Side-chain chemistry of a minibinder against a PemK/MazF toxin

A surface that mixes exposed hydrocarbon with acidic side chains poses a double problem: a binder must cover the nonpolar groups while leaving nearby charges either water or a polar partner. The target here, a Clostridium type II toxin-antitoxin system toxin of the PemK/MazF family, presents such a surface to a helical minibinder of 93 residues. Every structure and effect described rests on computational prediction rather than measurement.

The target sequence is MNGTERGMTIKPQQKEVWVAKFPFEENNSQYKIRPVIILGTTLTDDEVEVLDIEEELEEKYLSTKITTHECRQNDKFDTIIVKWREANLNRESIARVSKTIVLERSQLLRKIGDADESDFFNILERYIEYLEEFN

The starting binder sequence is GSERLIDMFVKVLERIEEKLGIDVDDYIARLREYKEKKASVSSVVELVEDTIKYVFSEFDELAEEPENRRKIAVAKQRLLLIYSALKQLEAEQ

Folding the sequences together gives this model.
């Protein structure tokens, strides 16, 4: 890091909450604007070198849909965002872990805030469980 | 902080051993020791990096069998997501 970080190169990072173009379920040509939480980003060049691995992650921004709807589906992976105010969300919200997709930088429009660490760890842990159950 | 991420990482390692047969007992024991003694985040990151290097090298051989490839891809994603969280925590120190 130098002393100058310009807005034209802002990189979304893990734990951040962003406004995003989120595609409709199974219809990539349509989207709606909604908040997401960033669960993961592409490893840095330094991290790739230290781990001595070939390029594994090609993306991008693994992002979980945030919604204000109650957990009306029997979806055990919905995860309450306890400190939604601290994350600059407007109301009580959930992370719908089952709606976690890879977004490109151009689909991430504006940073809203940062998820509280405990909320982020809850969502991350639920996603890791989700992956195990559906793979 | 790092203690919860250690717990998540150990759980993923246990599933890797169960599903893929990779012996990770030494790494699990070392991670648990680091958790108990409240090792620095940087120390945990270093141990996690060593663990990932070992496990990924084992994945390379196992991936020659097609039935293992999906399990390996999932395991890699889980390990790297937790690693990224540890790196983020380290940067905030």
């Amino acid at each position: 890091m130098n002393g100058t970080e310009r807005g034209m190169t802002i990189k979304p990072q893990q734990k951040e909450v962003w406004v995003a173009k989120f595609p409709f379920e199974e219809n990539n040509s349509q989207y709606k604007i909604r908040p997401v939480i960033i669960l993961g980003t592409t490893l840095t060049d330094d991290e790739v070198e230290v781990l001595d691995i070939e390029e594994e992650l090609e993306e991008k921004y693994l992002s979980t849909k945030i919604t204000t709807h109650e957990c009306r589906q029997n979806d055990k992976f919905d995860t309450i965002i306890v400190k939604w105010r601290e994350a600059n969300l407007n109301r009580e919200s959930i992370a719908r872990v089952s709606k976690t997709i890879v977004l490109e930088r151009s689909q991430l429009l504006r940073k809203i805030g940062d998820a509280d660490e405990s909320d982020f760890f809850n969502i991350l842990e639920r996603y890791i469980e989700y992956l195990e159950e559906f793979n | 902080g790092s203690e919860r991420l250690i717990d998540m990482f150990v759980k993923v390692l246990e599933r890797i051993e169960e599903k893929l047969g990779i012996d990770v007992d030494d790494y699990i024991a070392r991670l648990r020791e680091y958790k108990e003694k409240k090792a620095s985040v940087s120390s945990v990151v270093e141990l996690v990096e060593d663990t990932i290097k070992y496990v990924f090298s084992e994945f390379d051989e196992l991936a020659e069998e097609p039935e293992n490839r999906r399990k390996i891809a999932v395991a890699k994603q889980r390990l790297l997501l937790i690693y990224s969280a540890l790196k983020q925590l380290e940067a905030e120190q």

Binder helix 1 lies along the target helix bearing F121 and E125, helix 3 meets target V50, L51 and I53, and helix 4 reaches from target N135 to Q14. Each variant mutates the template, the best binder so far, which is initially the starting design.

For R4I+K19R+Y83F, the predicted change in binding is a large decrease. Binder I4 still touches target F121 but gives up arginine's hydrogen bond to N122 and salt bridge with E125. Binder F83 loses target E47, and R19 stays peripheral. The pose shifts, and binder R15 parts from target E132. Lost polar pairing is a plausible cause, though no single mutation is isolated.

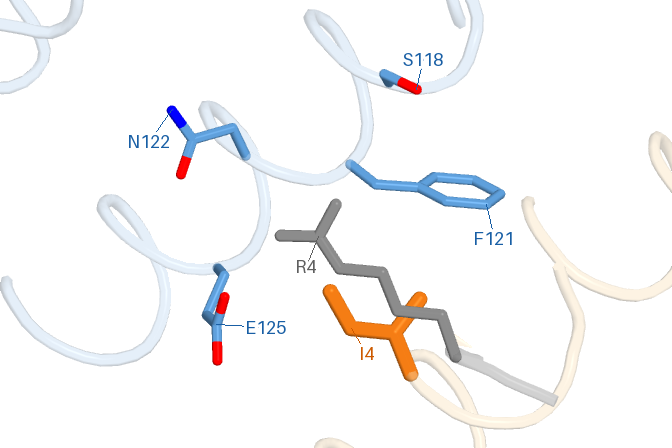
R4I beside target F121, N122 and E125, with the old side chain gray, the new one orange and target residues blue. Only one of the repeated predictions is pictured each time, with dashes for its possible hydrogen bonds; some don't hold up in repeat predictions, and the text doesn't count them.

The R70N+L81M+E92I variant's modelled affinity is far lower than the template's. On helix 4, flexible M81 keeps target L124 and Y127 but misses L62, which the branched leucine reaches. Binder N70 loses the hydrogen bond to target N135, and I92 the salt bridge with target K15. New polar contacts elsewhere apparently do not compensate.

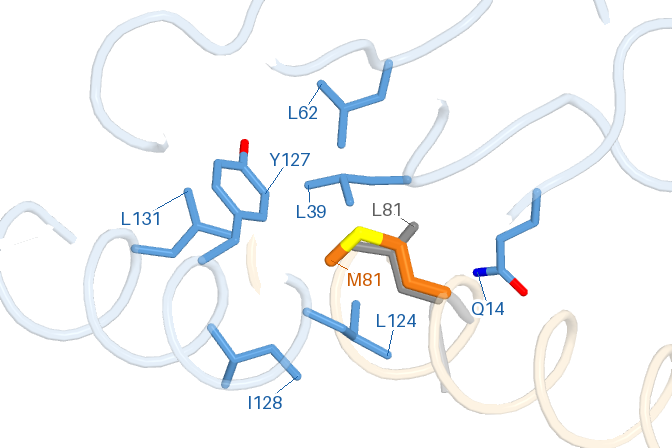
L81M among target L62, L124 and Y127.

If the binder undergoes K19H+K53R+Q77F, its complex is expected to form much less readily. Binder F77 lies against target L62, Y127 and L131 but cannot reproduce glutamine's hydrogen bond to Y127. Binder R53 gains a bond to the target V50 backbone, while H19 has no lasting partner. Covering the tyrosine without pairing its hydroxyl may be costly.

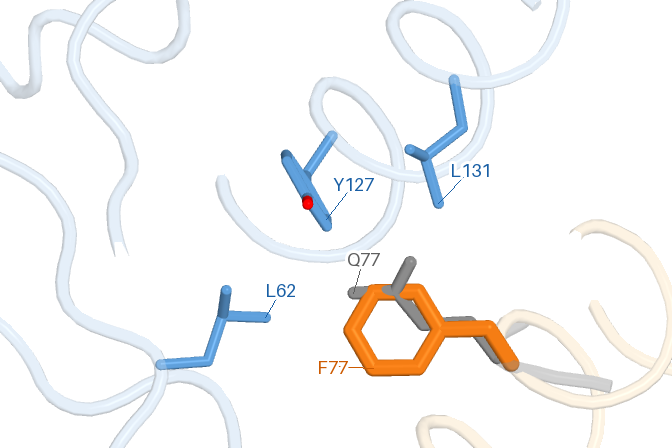
Q77F beside target L62, Y127 and L131.

With E49L+K53V+V74Q, predicted binding goes down. Binder L49 touches target V50 and L51 as glutamate does, but the short V53 largely withdraws from L51. Binder Q74 trades contact with target L131 for a hydrogen bond to N135. Binder Q77 and Y83 also lose these leucines, suggesting that poorer nonpolar coverage matters.

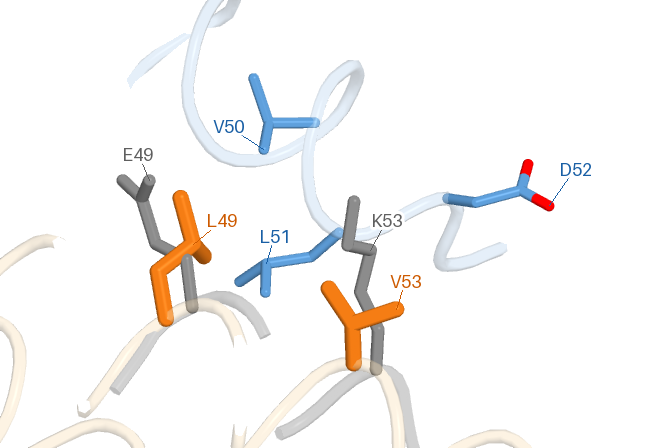
E49L+K53V near target V50, L51 and D52.

The E49P+L80G+L81M binder is predicted to underperform the template by a wide margin. It cannot be placed reliably, so contacts offer no explanation. Proline in helix 3 and glycine in helix 4 could destabilize both helices, and glycine removes the side chain that covers target L43.

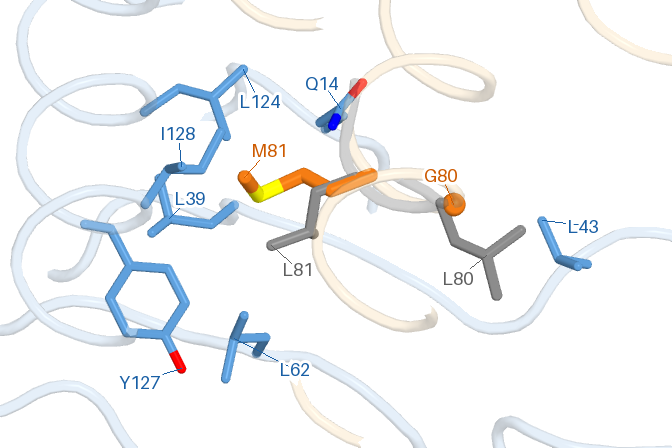
L81M+L80G laid onto the earlier pose, near target L43, L62 and L124.

The computed effect of R4V+M8F+E92Y is a steep fall in binding. Again the binding geometry is uncertain. In the template, R4 and E92 pair with target E125 and K15, while M8 fits against target F121, L124 and E125. Removing both charges and inserting a rigid ring may disrupt this arrangement.

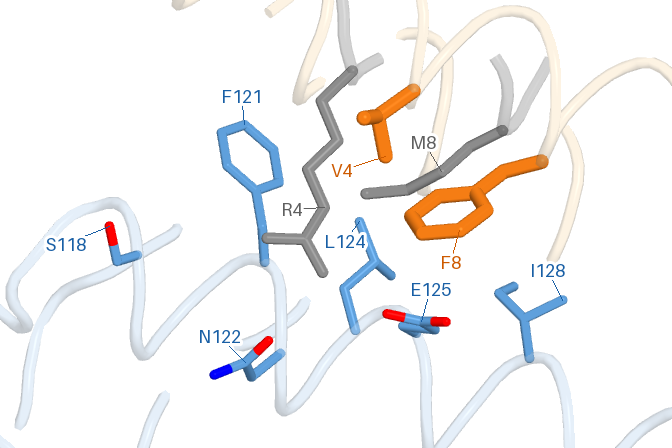
M8F+R4V with target F121, N122, L124 and E125.

The R4Q+R78Q+S84Q variant has a higher predicted affinity and becomes the template. Where binder S84 scarcely reaches the target, Q84 rests against target Q14 and T41, hydrogen bonding to both the backbone and side chain of T41. Binder Q4 bonds to target N122 and E125, while Q78 keeps target I128, loses L131 and bonds to E132. Amides both donate and accept hydrogen bonds, which may suit these polar margins, but the three contributions cannot be separated.

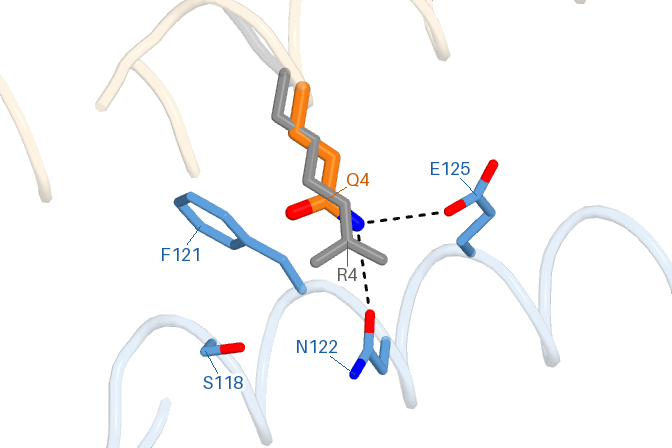
R4Q beside target F121, N122 and E125.

If this template takes K53Y+F56Y+E92D, the modelled complex forms less readily. Binder Y53 contacts target D52 in place of L51, while Y56 retains target I53 and D92 retains the salt bridge with target K15. Leaving L51 might contribute, but these modest changes explain little.

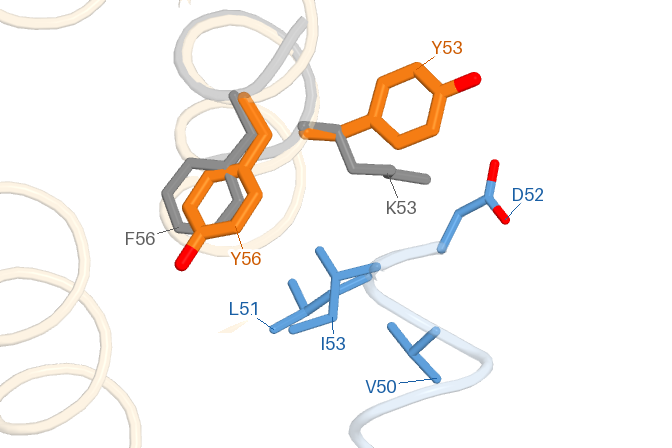
K53Y+F56Y near target L51, D52 and I53.

Under R70A+L81F+E92R, computed binding declines. The larger binder F81 reaches target G40 but loses L124, and A70 gives up only a marginal contact. Binder R92 reverses its electrostatic relationships, pairing with target E117 while approaching the positive K15. Hydrogen bonds from binder G1 and Q78 also disappear, so both shape and polar pairing may be involved.

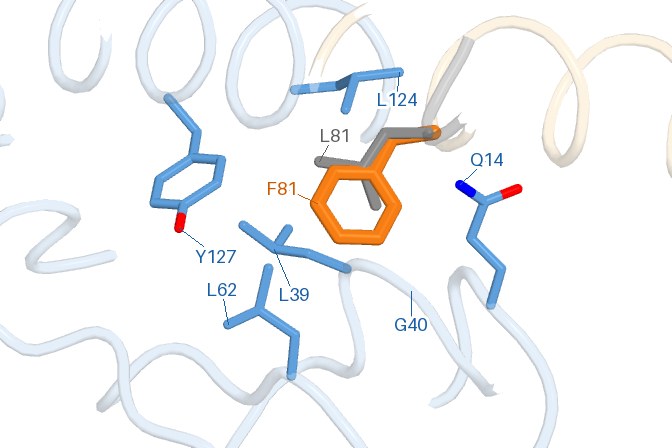
L81F among target G40, L62, L124 and Y127.

A binder carrying R15I+Q78K+L81I falls far short of the template in predicted binding. It adopts a different pose: I15 meets target L51 and I53, K78 bonds to the backbone of target T41 through L43, and I81 moves toward target T42 and K60. Removing the polar links to target E132 may help dislodge the original arrangement.

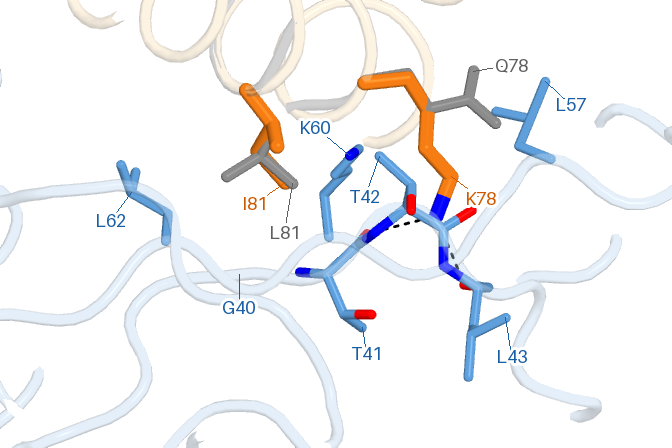
L81I+Q78K near target T41, T42, K60 and L62, with the old binder laid onto the new pose.

For Q4T+A85Q+Q88I, the expected change is a large loss of binding. This binder also relocates, with T4 disengaged, Q85 against target K60 and I88 against target V102. In the template, the A85 backbone bonds to target Q14, a close approach that may leave little room for a longer side chain.

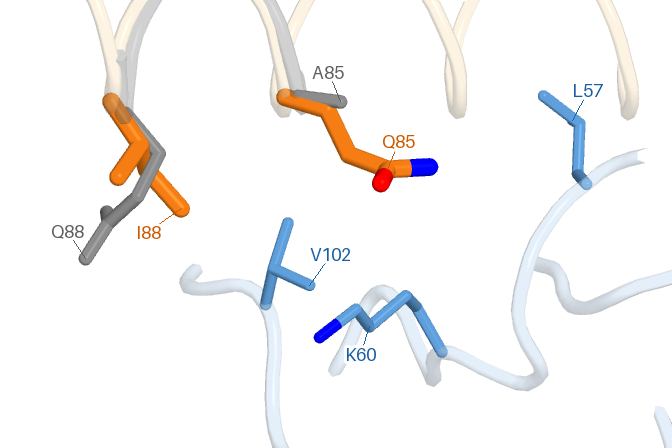
A85Q+Q88I near target K60 and V102, with the old binder laid onto the new pose.

The modelled affinity of I52L+R70K+Q88N exceeds the template's, and all three mutations are carried forward. Binder Q88 only grazes target Q14, whereas the shorter N88 hydrogen bonds to it. Binder K70 settles against target N135, and L52 keeps target L51. Binder K11 and R15 also gain salt bridges with target E129, and Q78 regains target L131, suggesting a better fit spread across the interface.

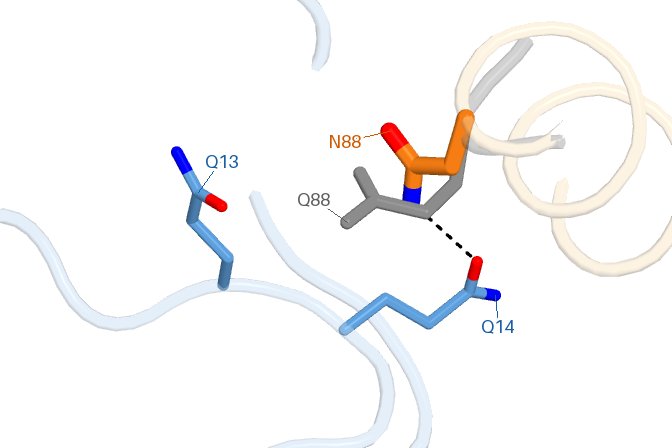
Q88N beside target Q13 and Q14.

Given M8S+E49A+Q77L, the complex is predicted to form far less readily. Binder S8 bonds to target E125 but abandons methionine's contacts with F121 and L124, and A49 hardly reaches target V50 and L51. Binder L77 adds target L62 but, like phenylalanine before it, forfeits the hydrogen bond to Y127. Both lost coverage and lost pairing probably count.

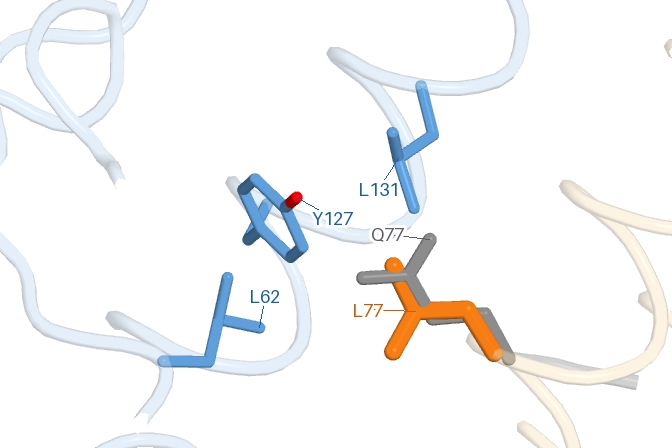
Q77L beside target L62, Y127 and L131.

With L5F+K53R+L80F, predicted binding stays about level, and the template is retained. Binder F5 adds target F120, R53 bonds to the target V50 backbone, and F80 extends from target L43 to I53 and E55. Meanwhile binder Q4 loses its bond to target E125 and Q78 leaves target L131, so gains and losses may cancel.

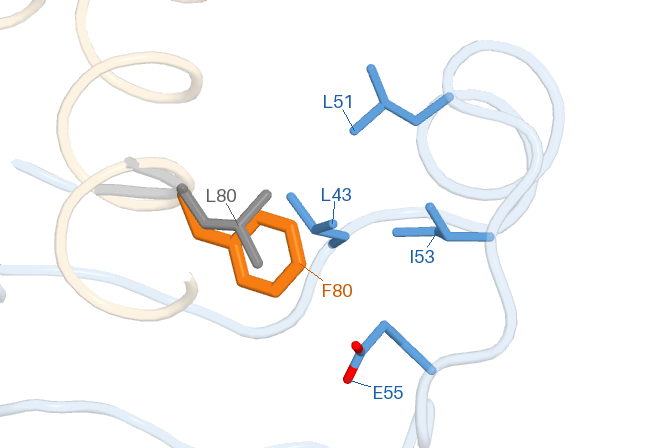
L80F among target L43, I53 and E55.

In computed binding, Q4L+V74E+L81Q greatly underperforms the template. Binder Q81 keeps its backbone bond to target Q14 but loses L124 and Y127, as might be expected of an amide in a nonpolar recess. Binder E74 leaves target L131, as glutamine does there, and L4 cannot hydrogen bond to target E125.

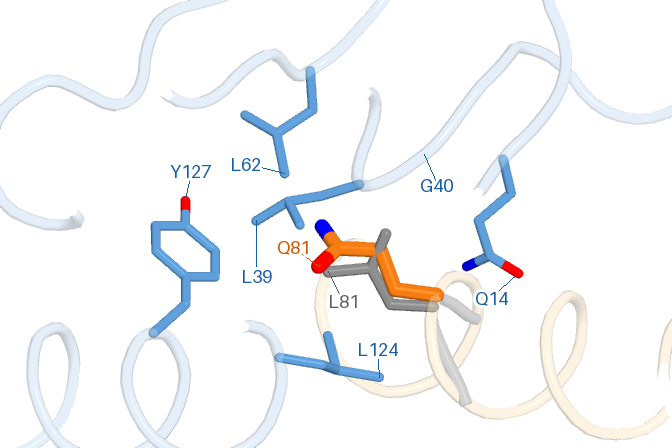
L81Q among target Q14, L62, L124 and Y127.

The predicted effect of R15G+L52N+L80M is a decrease in binding. Binder G15 loses the salt bridge with target E129 and may loosen helix 1. Polar N52 makes only slight contact with target L51, while M80 still covers target L43. The first two are the likelier causes, though neither is tested alone.

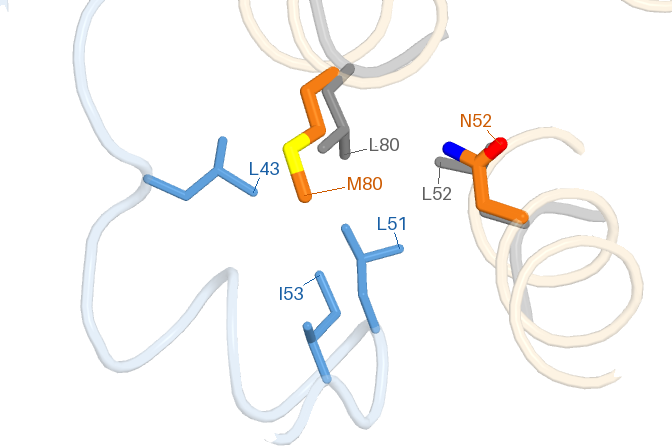
L80M+L52N near target L43, L51 and I53.

The L52N+Q78N+L81V variant's expected affinity is far below the template's. Binder N52 again recedes from target L51, N78 loses the hydrogen bonds to target I128 and E132, and V81 no longer reaches target L62 or Y127. Both helix 4 mutations preserve chemical character while removing a carbon, which suggests that reach matters.

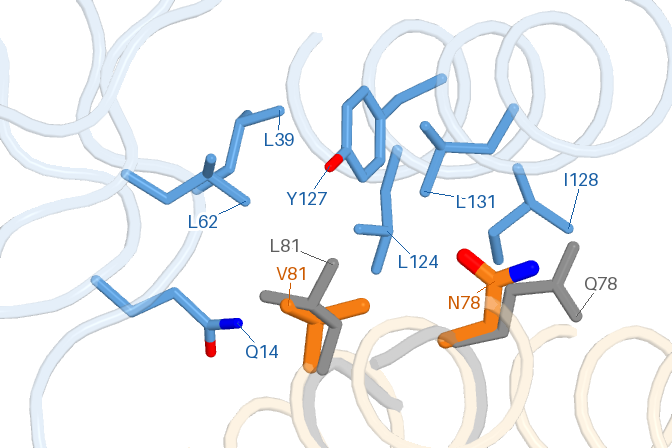
L81V+Q78N among target L62, Y127, I128 and L131.

The best design overall carries R4Q+I52L+R70K+R78Q+S84Q+Q88N. It is predicted to bind far better than the starting design, with a confidently modelled interface.

Its sequence is GSEQLIDMFVKVLERIEEKLGIDVDDYIARLREYKEKKASVSSVVELVEDTLKYVFSEFDELAEEPENRKKIAVAKQQLLLIYQALKNLEAEQ

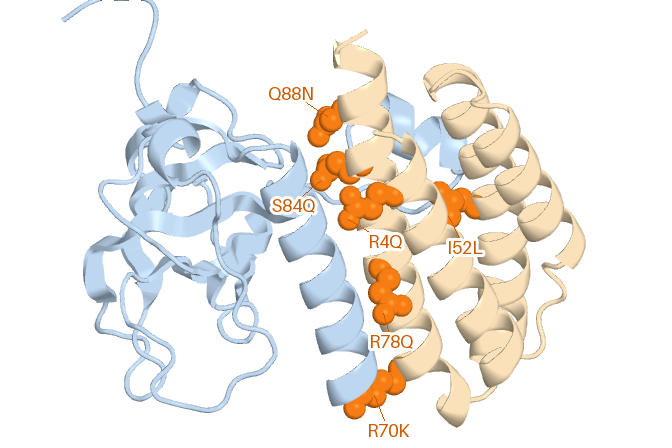
The final complex, with the target pale blue, the binder pale orange and side chains that differ from the start as orange spheres.

Because mutations always come in groups, preferences at single positions remain inferences. The predictions favor a nonpolar core, with binder L81 spanning target L62, L124 and Y127; every variant replacing that leucine fares worse. Around it, they favor binder M8 against target F121 and L124, V74 against target L131, and an aliphatic residue at binder position 52 against target L51. Aromatic rings at binder positions 5 and 80 appear tolerated without evident benefit.

At the margins, the predictions favor amides of suitable length: binder Q4 for target E125, Q77 for target Y127, Q78 for target I128 and E132, Q84 for target T41, and N88 for target Q14. Basic residues at binder positions 11, 15 and 19 complement target E129 and E132. The predictions argue against shortening core side chains or making them polar, replacing hydrogen-bonding groups with hydrocarbon, and putting glycine or proline into the contacting helices.